# Nanobody mutations against a Chrysiogenaceae helix-turn-helix domain protein

The target was a helix-turn-helix domain protein from Chrysiogenaceae.

Target sequence: MSSKKSPIHPLYQYRVFRDLTQEHIAKSIGVSRAHISGIERGTHVPSKKLAQAIEQATIGVVKAEDILLFHDHYSEENSKPK

Starting nanobody, numbered sequentially along the chain: QVQLVESGGGLVQAGGSLRLSCAASGLTSSSYTLGWFRQAPGKEREFVAAINKRGRTLYADSVKGRFTISRDNSKNTQYLQMNSLKPEDTAVYYCAADRPRRNSPLLPDTYWGQGTQVTVSS

In silico complex, binder last:
Amino acid sequence: MSSKKSPIHPLYQYRVFRDLTQEHIAKSIGVSRAHISGIERGTHVPSKKLAQAIEQATIGVVKAEDILLFHDHYSEENSKPK
Amino acid sequence: QVQLVESGGGLVQAGGSLRLSCAASGLTSSSYTLGWFRQAPGKEREFVAAINKRGRTLYADSVKGRFTISRDNSKNTQYLQMNSLKPEDTAVYYCAADRPRRNSPLLPDTYWGQGTQVTVSS
Repeated sequence: MSSKKSPIHPLYQYRVFRDLTQEHIAKSIGVSRAHISGIERGTHVPSKKLAQAIEQATIGVVKAEDILLFHDHYSEENSKPK
Repeated sequence: QVQLVESGGGLVQAGGSLRLSCAASGLTSSSYTLGWFRQAPGKEREFVAAINKRGRTLYADSVKGRFTISRDNSKNTQYLQMNSLKPEDTAVYYCAADRPRRNSPLLPDTYWGQGTQVTVSS
């Protein structure tokens, strides 16, 4: 049985699905490429405003709510399990 | 010049099926990510389904298991098979095609069809 069950970030799924680079996303919303990488890995917590900008940049395919829920889910899985 | 033309819309009873088609001209659809969006009266346009250049698909949760997107690159056409239709599926359906622009920091332009009405009666 595997203990490695990290969810895949919805922005990562969309970006790869569309053959977009992290640079495409970063430049579109005015953040660094490293910032996008951290969001996709779950090591950076996007603000609500940034999550909304991502939703707008993806024409509604990636929902801000799902981005913010990923952070909550990732934090529970990796930082404070019982 | 790019043109996307939807067909196959209409009136259908709940539980029924429809197949939408979207024929493209002025572009080679195999080079694009293809998709469907819909807009119901008084609501914002929402994502329905997409299929990328490699044939991988993505669906909105509300249609997963009922709708199937496909493409036929030889006919420059994409399809949306809609099964188990519900009144909530009533909307104008738009096909879309996009791809990243080369060497641009901007997200790709999206080409849109004119829309086809789907009405699901109870």

All structures and binding effects here were computed, and none was measured.

## Round 1: Arg56Asp

The binder was altered by Arg56Asp, and its predicted grip on the target stayed about as it was. In CDR2, Arg56 had only grazed the target's Phe17. The aspartate rested against that ring, and the binder's Arg54 gained a hydrogen bond to the backbone of target Val16. These additions brought no clear benefit, so the starting design remained the running best.

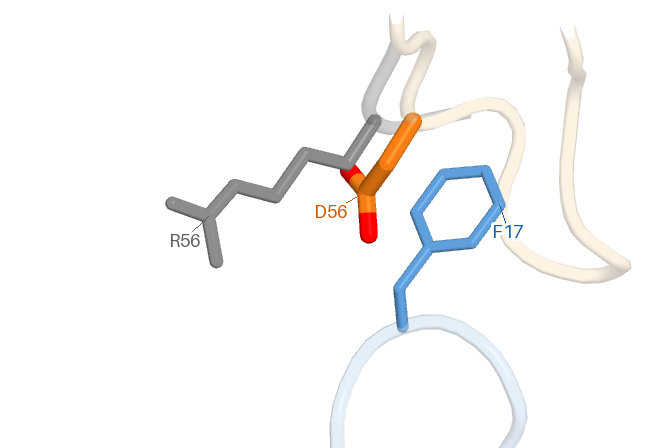
Arg56Asp beside target Phe17, with the old side chain in gray, the new one in orange and target residues in blue. Throughout, dashed lines are the polar contacts of just the one model drawn; the discussion ignores those that don't recur across predictions.

## Round 2: Arg54Tyr

A quick pass on Arg54Tyr, also in CDR2, predicted little change in binding. The arginine had formed a salt bridge with target Asp19, which the uncharged tyrosine hardly reached. That bridge was apparently dispensable, perhaps because water competes well for surface charges. The mutation was not kept.

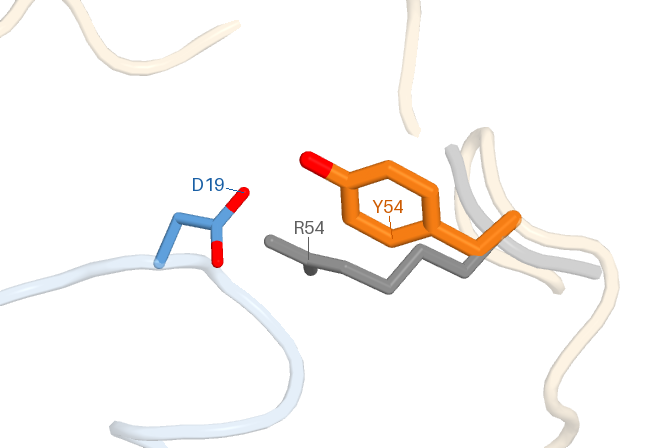
Arg54Tyr and target Asp19.

## Round 3: Pro108Asp

Modelled binding after Pro108Asp was about the same. This CDR3 proline had just brushed target Arg18, and the aspartate found no lasting partner despite its complementary charge. The binder's Leu106 picked up contact with target Leu20, but the running best did not change.

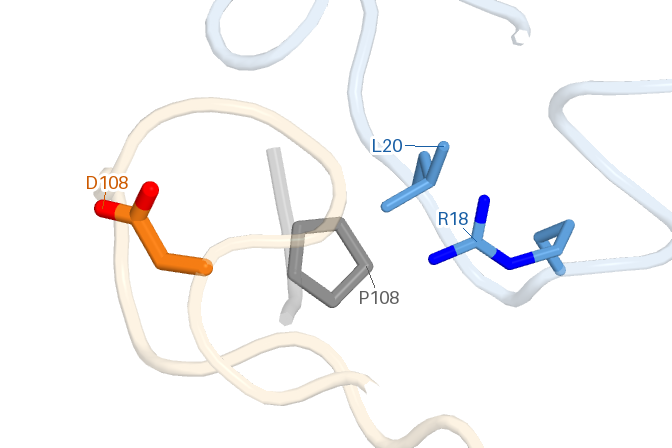
Pro108Asp with target Arg18 and Leu20.

## Round 4: Thr33Asp

Thr33Asp altered CDR1 and tightened the predicted grip. The threonine had lain against target Phe17 and Arg18. The aspartate stayed against Arg18 and added a salt bridge to it. Pairing a carboxylate with a positive side chain already within reach probably explained the gain, and this design became the running best.

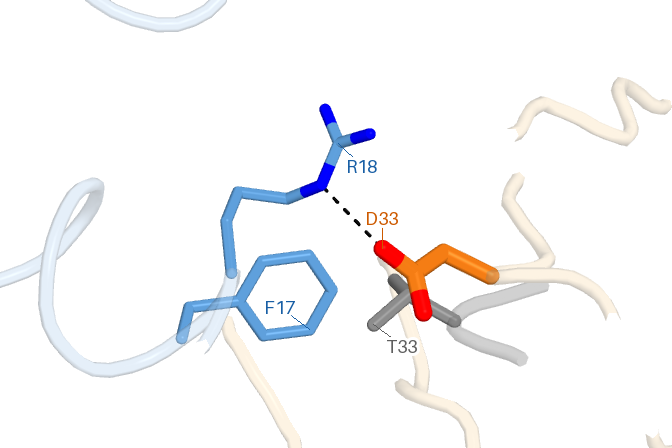
Thr33Asp next to target Phe17 and Arg18.

## Round 5: Asp98Ser

On a quick pass, Asp98Ser seemed to help computed binding. In CDR3, a salt bridge from Asp98 to target Arg18 gave way to a hydrogen bond from the serine, while the binder's Pro108 settled against target Ile59.

With the binder's Asp33 already pairing with Arg18, another buried or crowded carboxylate may have cost more than it returned. A small neutral hydroxyl could still engage the arginine without that cost. Ser98 joined Asp33 in the running best.

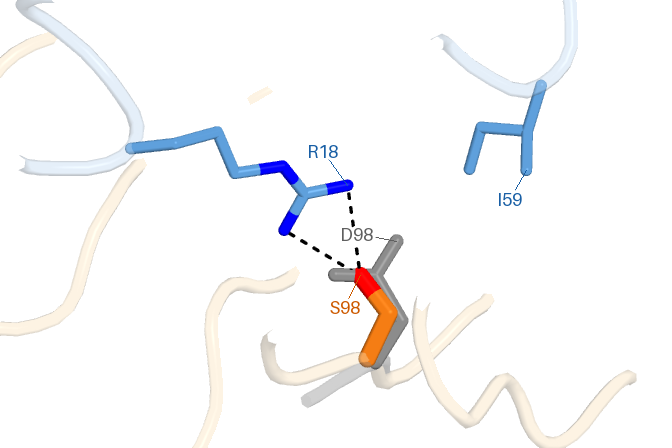
Asp98Ser with target Arg18 and Ile59.

## Round 6: Asp33Tyr

Predicted binding after Asp33Tyr was roughly level with the running best. Both side chains lay against target Phe17 and Arg18, but tyrosine replaced the salt bridge to Arg18 with a hydrogen bond. The backbones of binder Pro105 and Leu106 also gained hydrogen bonds to Arg18, and binder Leu58 reached target Tyr14. Ser98 lost its own bond to the arginine.

The exchanges apparently balanced, suggesting that position 33 could serve Arg18 with either a charge or a polar aromatic group. Asp33 stayed.

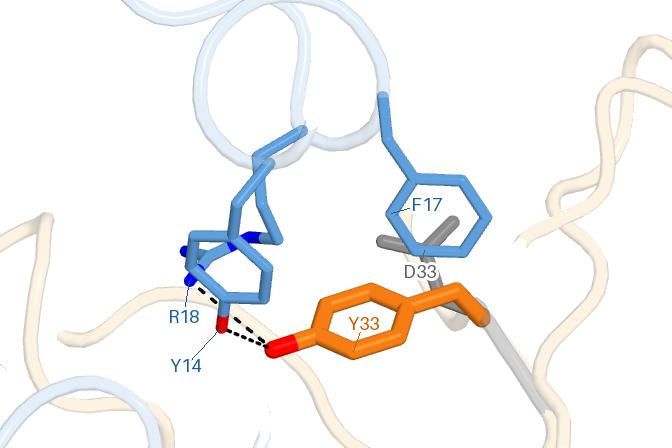
Asp33Tyr among target Tyr14, Phe17 and Arg18.

## Round 7: Ile51Pro

The binder was changed by Ile51Pro, which greatly loosened its modelled grip. This CDR2 isoleucine had only skimmed target Phe17, and the variant could not be placed reliably on the target.

Losing so faint a contact hardly explained the drop. Proline lacks a backbone NH and restricts backbone angles, so it may have distorted the strand carrying Ala50 and Asn52, both of which met Phe17. Ile51 was retained.

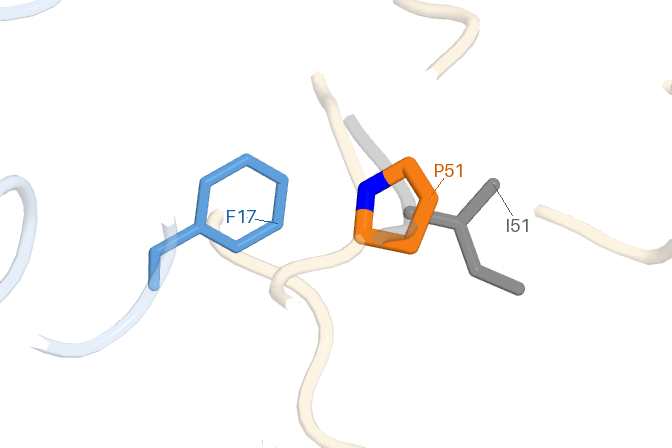
Ile51Pro near target Phe17, with the variant laid onto the earlier design's pose.

## Round 8: Leu58Phe

A quick pass on Leu58Phe predicted serious harm to binding. The CDR2 leucine had rested against target Phe17, and the phenylalanine kept that contact while also reaching target Gln13 and Val61. The wider contact did not account for the loss, though a rigid ring may have fitted the space less comfortably than a branched aliphatic chain. The mutation was dropped.

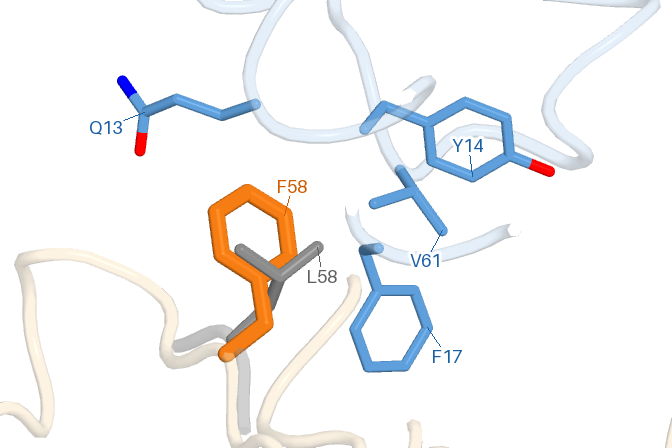
Leu58Phe with target Gln13, Tyr14, Phe17 and Val61.

## Round 9: Leu58Asn

Binding after Leu58Asn was predicted to be far weaker. Where leucine had offered target Phe17 a hydrophobic surface, asparagine brought a polar amide, and no dependable binding arrangement emerged. Together with the phenylalanine result, this suggested that both nonpolar character and shape mattered at position 58. Leucine stayed.

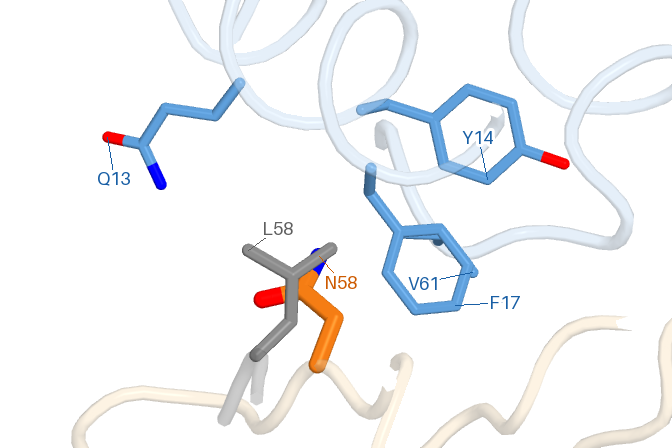
Leu58Asn with target Gln13, Tyr14, Phe17 and Val61.

## Round 10: Pro108Gln

With Pro108Gln, the binder's predicted grip tightened. The proline had been resting against target Ile59, whereas the glutamine made no persistent target contact, and the binder shifted its position.

Framework Glu44 now formed a salt bridge with target Lys63, and the backbone of binder Arg45 hydrogen-bonded to the same lysine. Binder Arg56 gained a salt bridge to target Asp19. In exchange, Asp33 no longer nestled against target Arg18, although their salt bridge survived. Ser98 lost its hydrogen bond to Arg18, and Leu107 stopped leaning on target Ala57.

The benefit therefore seemed indirect, perhaps arising from a rearranged CDR3. Removing proline was not necessarily enough, since aspartate here had been neutral in the starting design. Gln108 was carried into the running best.

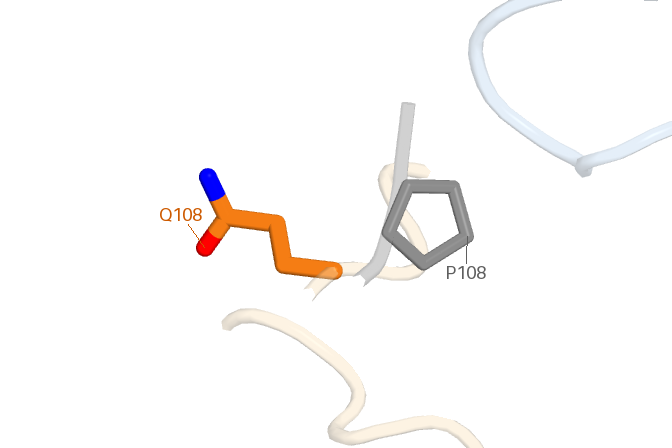
Pro108Gln with the old binder laid onto the new pose, where no target residue was close enough to be drawn.

## Round 11: Leu107Phe

A quick pass on Leu107Phe suggested a large loss of predicted binding. This CDR3 leucine sat among target Tyr14, Arg18, Thr58 and Ile59, and made a backbone-to-backbone hydrogen bond with target Ala57. Phenylalanine touched the same side chains but lost that bond.

Backbone hydrogen bonds from binder Arg45 to target Lys63 and from binder Arg101 to target Arg18 also disappeared, as did Asn103's contact with target His24. Framework Phe37 gained contact with target Val61, but Glu44 came close to the like-charged target Glu55. The ring was probably too bulky to let the loop seat properly, and Leu107 was kept.

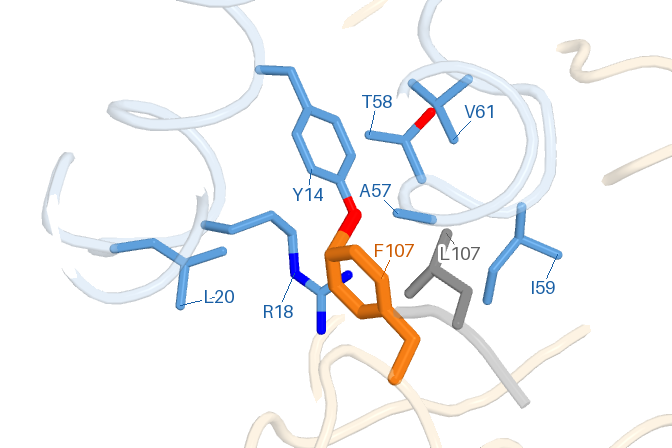
Leu107Phe among target Tyr14, Arg18, Leu20, Ala57, Thr58, Ile59 and Val61.

## Round 12: Arg56Asn

Computed binding after Arg56Asn was weaker. In the running best, Arg56 lay along target Val16 and Phe17, hydrogen-bonded to the Val16 backbone and formed a salt bridge with Asp19. The short, neutral asparagine merely grazed Phe17.

The binder shifted, losing the links from Glu44 and Arg45 to target Lys63 and from Leu58 to target Tyr14, while Glu44 approached target Glu55. New contacts from Asp33 to target Arg18 and Phe37 to target Val61 did not compensate. Arg56, replaceable in round 1, had apparently become important in the pose adopted in round 10, and it was retained.

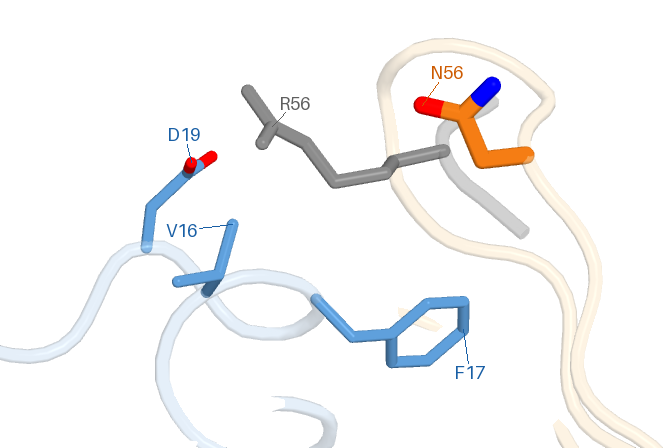
Arg56Asn with target Val16, Phe17 and Asp19.

## Round 13: Ser98Asp

The reversal Ser98Asp loosened the modelled grip. The serine now only brushed target Ile59, and aspartate restored the salt bridge to target Arg18. The binder moved, bringing its Asp33, Phe37 and Pro100 against target Arg18, Val61 and Leu20, respectively. However, Glu44 and Arg45 let go of target Lys63, and Arg56 came off target Phe17.

As in round 5, serine fared better than aspartate alongside Asp33. Here the extra bridge may have drawn the binder out of a better overall fit, so Ser98 stayed.

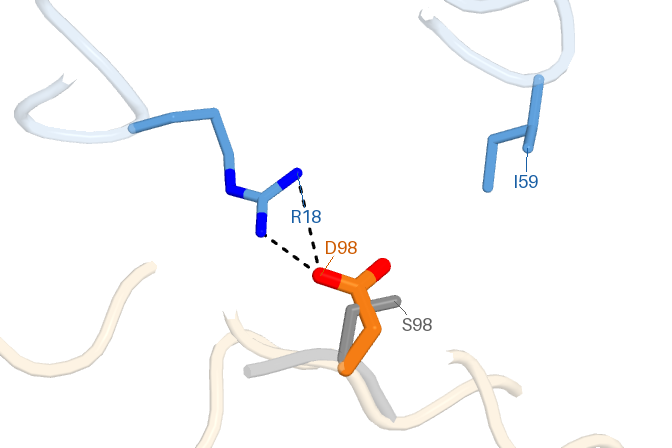
Ser98Asp with target Arg18 and Ile59, the old binder laid onto the new pose.

## Round 14: Arg56Phe

On a quick pass, Arg56Phe seemed to hurt predicted binding badly. Phenylalanine could not reproduce arginine's polar bonds to target Val16 and Asp19, and it scarcely met Phe17. Further away, binder Phe37 left target Ile59, Arg45 lost its backbone bond to target Lys63, and Ser104 lost its hydrogen bond to target Ser28. An aromatic neighbour evidently did not guarantee useful stacking, and the mutation was discarded.

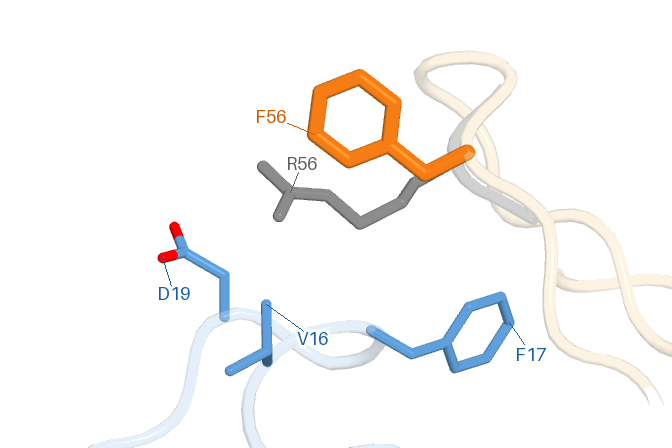
Arg56Phe with target Val16, Phe17 and Asp19.

## Round 15: Asn103Gln

Binding after Asn103Gln was computed to be weaker. Both amides rested against target His24, but with glutamine in CDR3, binder Ser104 lost its hydrogen bond to target Ser28 and Leu107 lost contact with target Arg18. The extra methylene may have nudged the following stretch of loop out of place. Asn103 was kept.

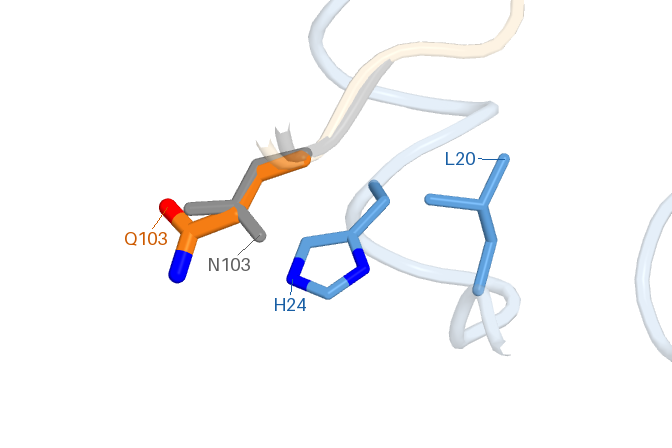
Asn103Gln near target Leu20 and His24.

## Round 16: Arg56Tyr

The binder was altered by Arg56Tyr, and its predicted grip loosened greatly. Tyrosine made only glancing contact with target Phe17, and its hydroxyl replaced neither of arginine's polar bonds to target Val16 and Asp19. Binder Glu44 and Arg45 lost their links to target Lys63, and Ser104 lost its bond to target Ser28. This pose seemed to depend on arginine's reach and charge, so the running best stood.

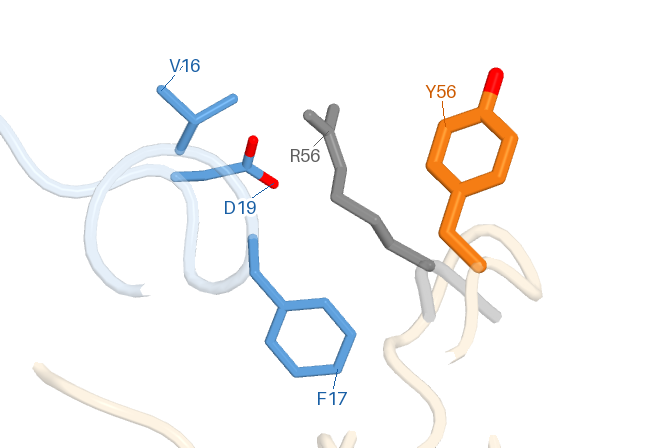
Arg56Tyr with target Val16, Phe17 and Asp19.

## The final design

The best design overall came from round 10 and carried Thr33Asp, Asp98Ser and Pro108Gln. It was predicted to bind far better than the starting nanobody, with a confidently modelled interface.

Final sequence: QVQLVESGGGLVQAGGSLRLSCAASGLTSSSYDLGWFRQAPGKEREFVAAINKRGRTLYADSVKGRFTISRDNSKNTQYLQMNSLKPEDTAVYYCAASRPRRNSPLLQDTYWGQGTQVTVSS

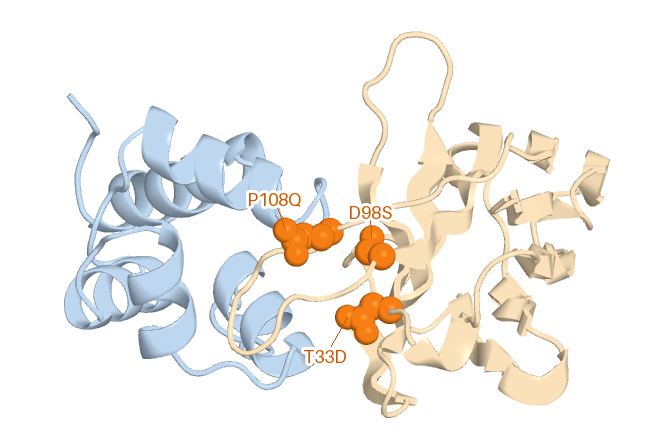
The whole final complex, with the target in pale blue, the binder in pale orange and side chains that differ from the start as orange spheres.

## What this target wants from a binder

The predictions favored an interface centred on target Phe17 and Arg18. Binder Ala50, Asn52 and Leu58 gathered around Phe17, with leucine much preferred at 58 over an aromatic ring or an amide. Arg18 was served by Asp33, for which tyrosine did about as well in an earlier pose, and by the CDR3 backbone at 101, 104 and 105. Alongside Asp33, position 98 favored small, neutral serine.

In the final pose, the predictions called for a long, positive arginine at 56 to reach target Val16 and Asp19. CDR3 favored leucine at 107 beside target Tyr14 and Ile59, the shorter amide at 103 against His24, and glutamine over proline at 108, apparently for its effect on the pose. Framework Phe37 and Phe47 covered target Ile59 and Val61, while Glu44 and Arg45 held Lys63, although these framework residues were never mutated.

The changes to avoid, by these predictions, were proline at 51, aromatic rings at 56, 58 or 107, asparagine at 56 or 58, glutamine at 103, and an acid at 98 alongside Asp33. An added contact or salt bridge was worth little when the rest of the modelled interface suffered for it.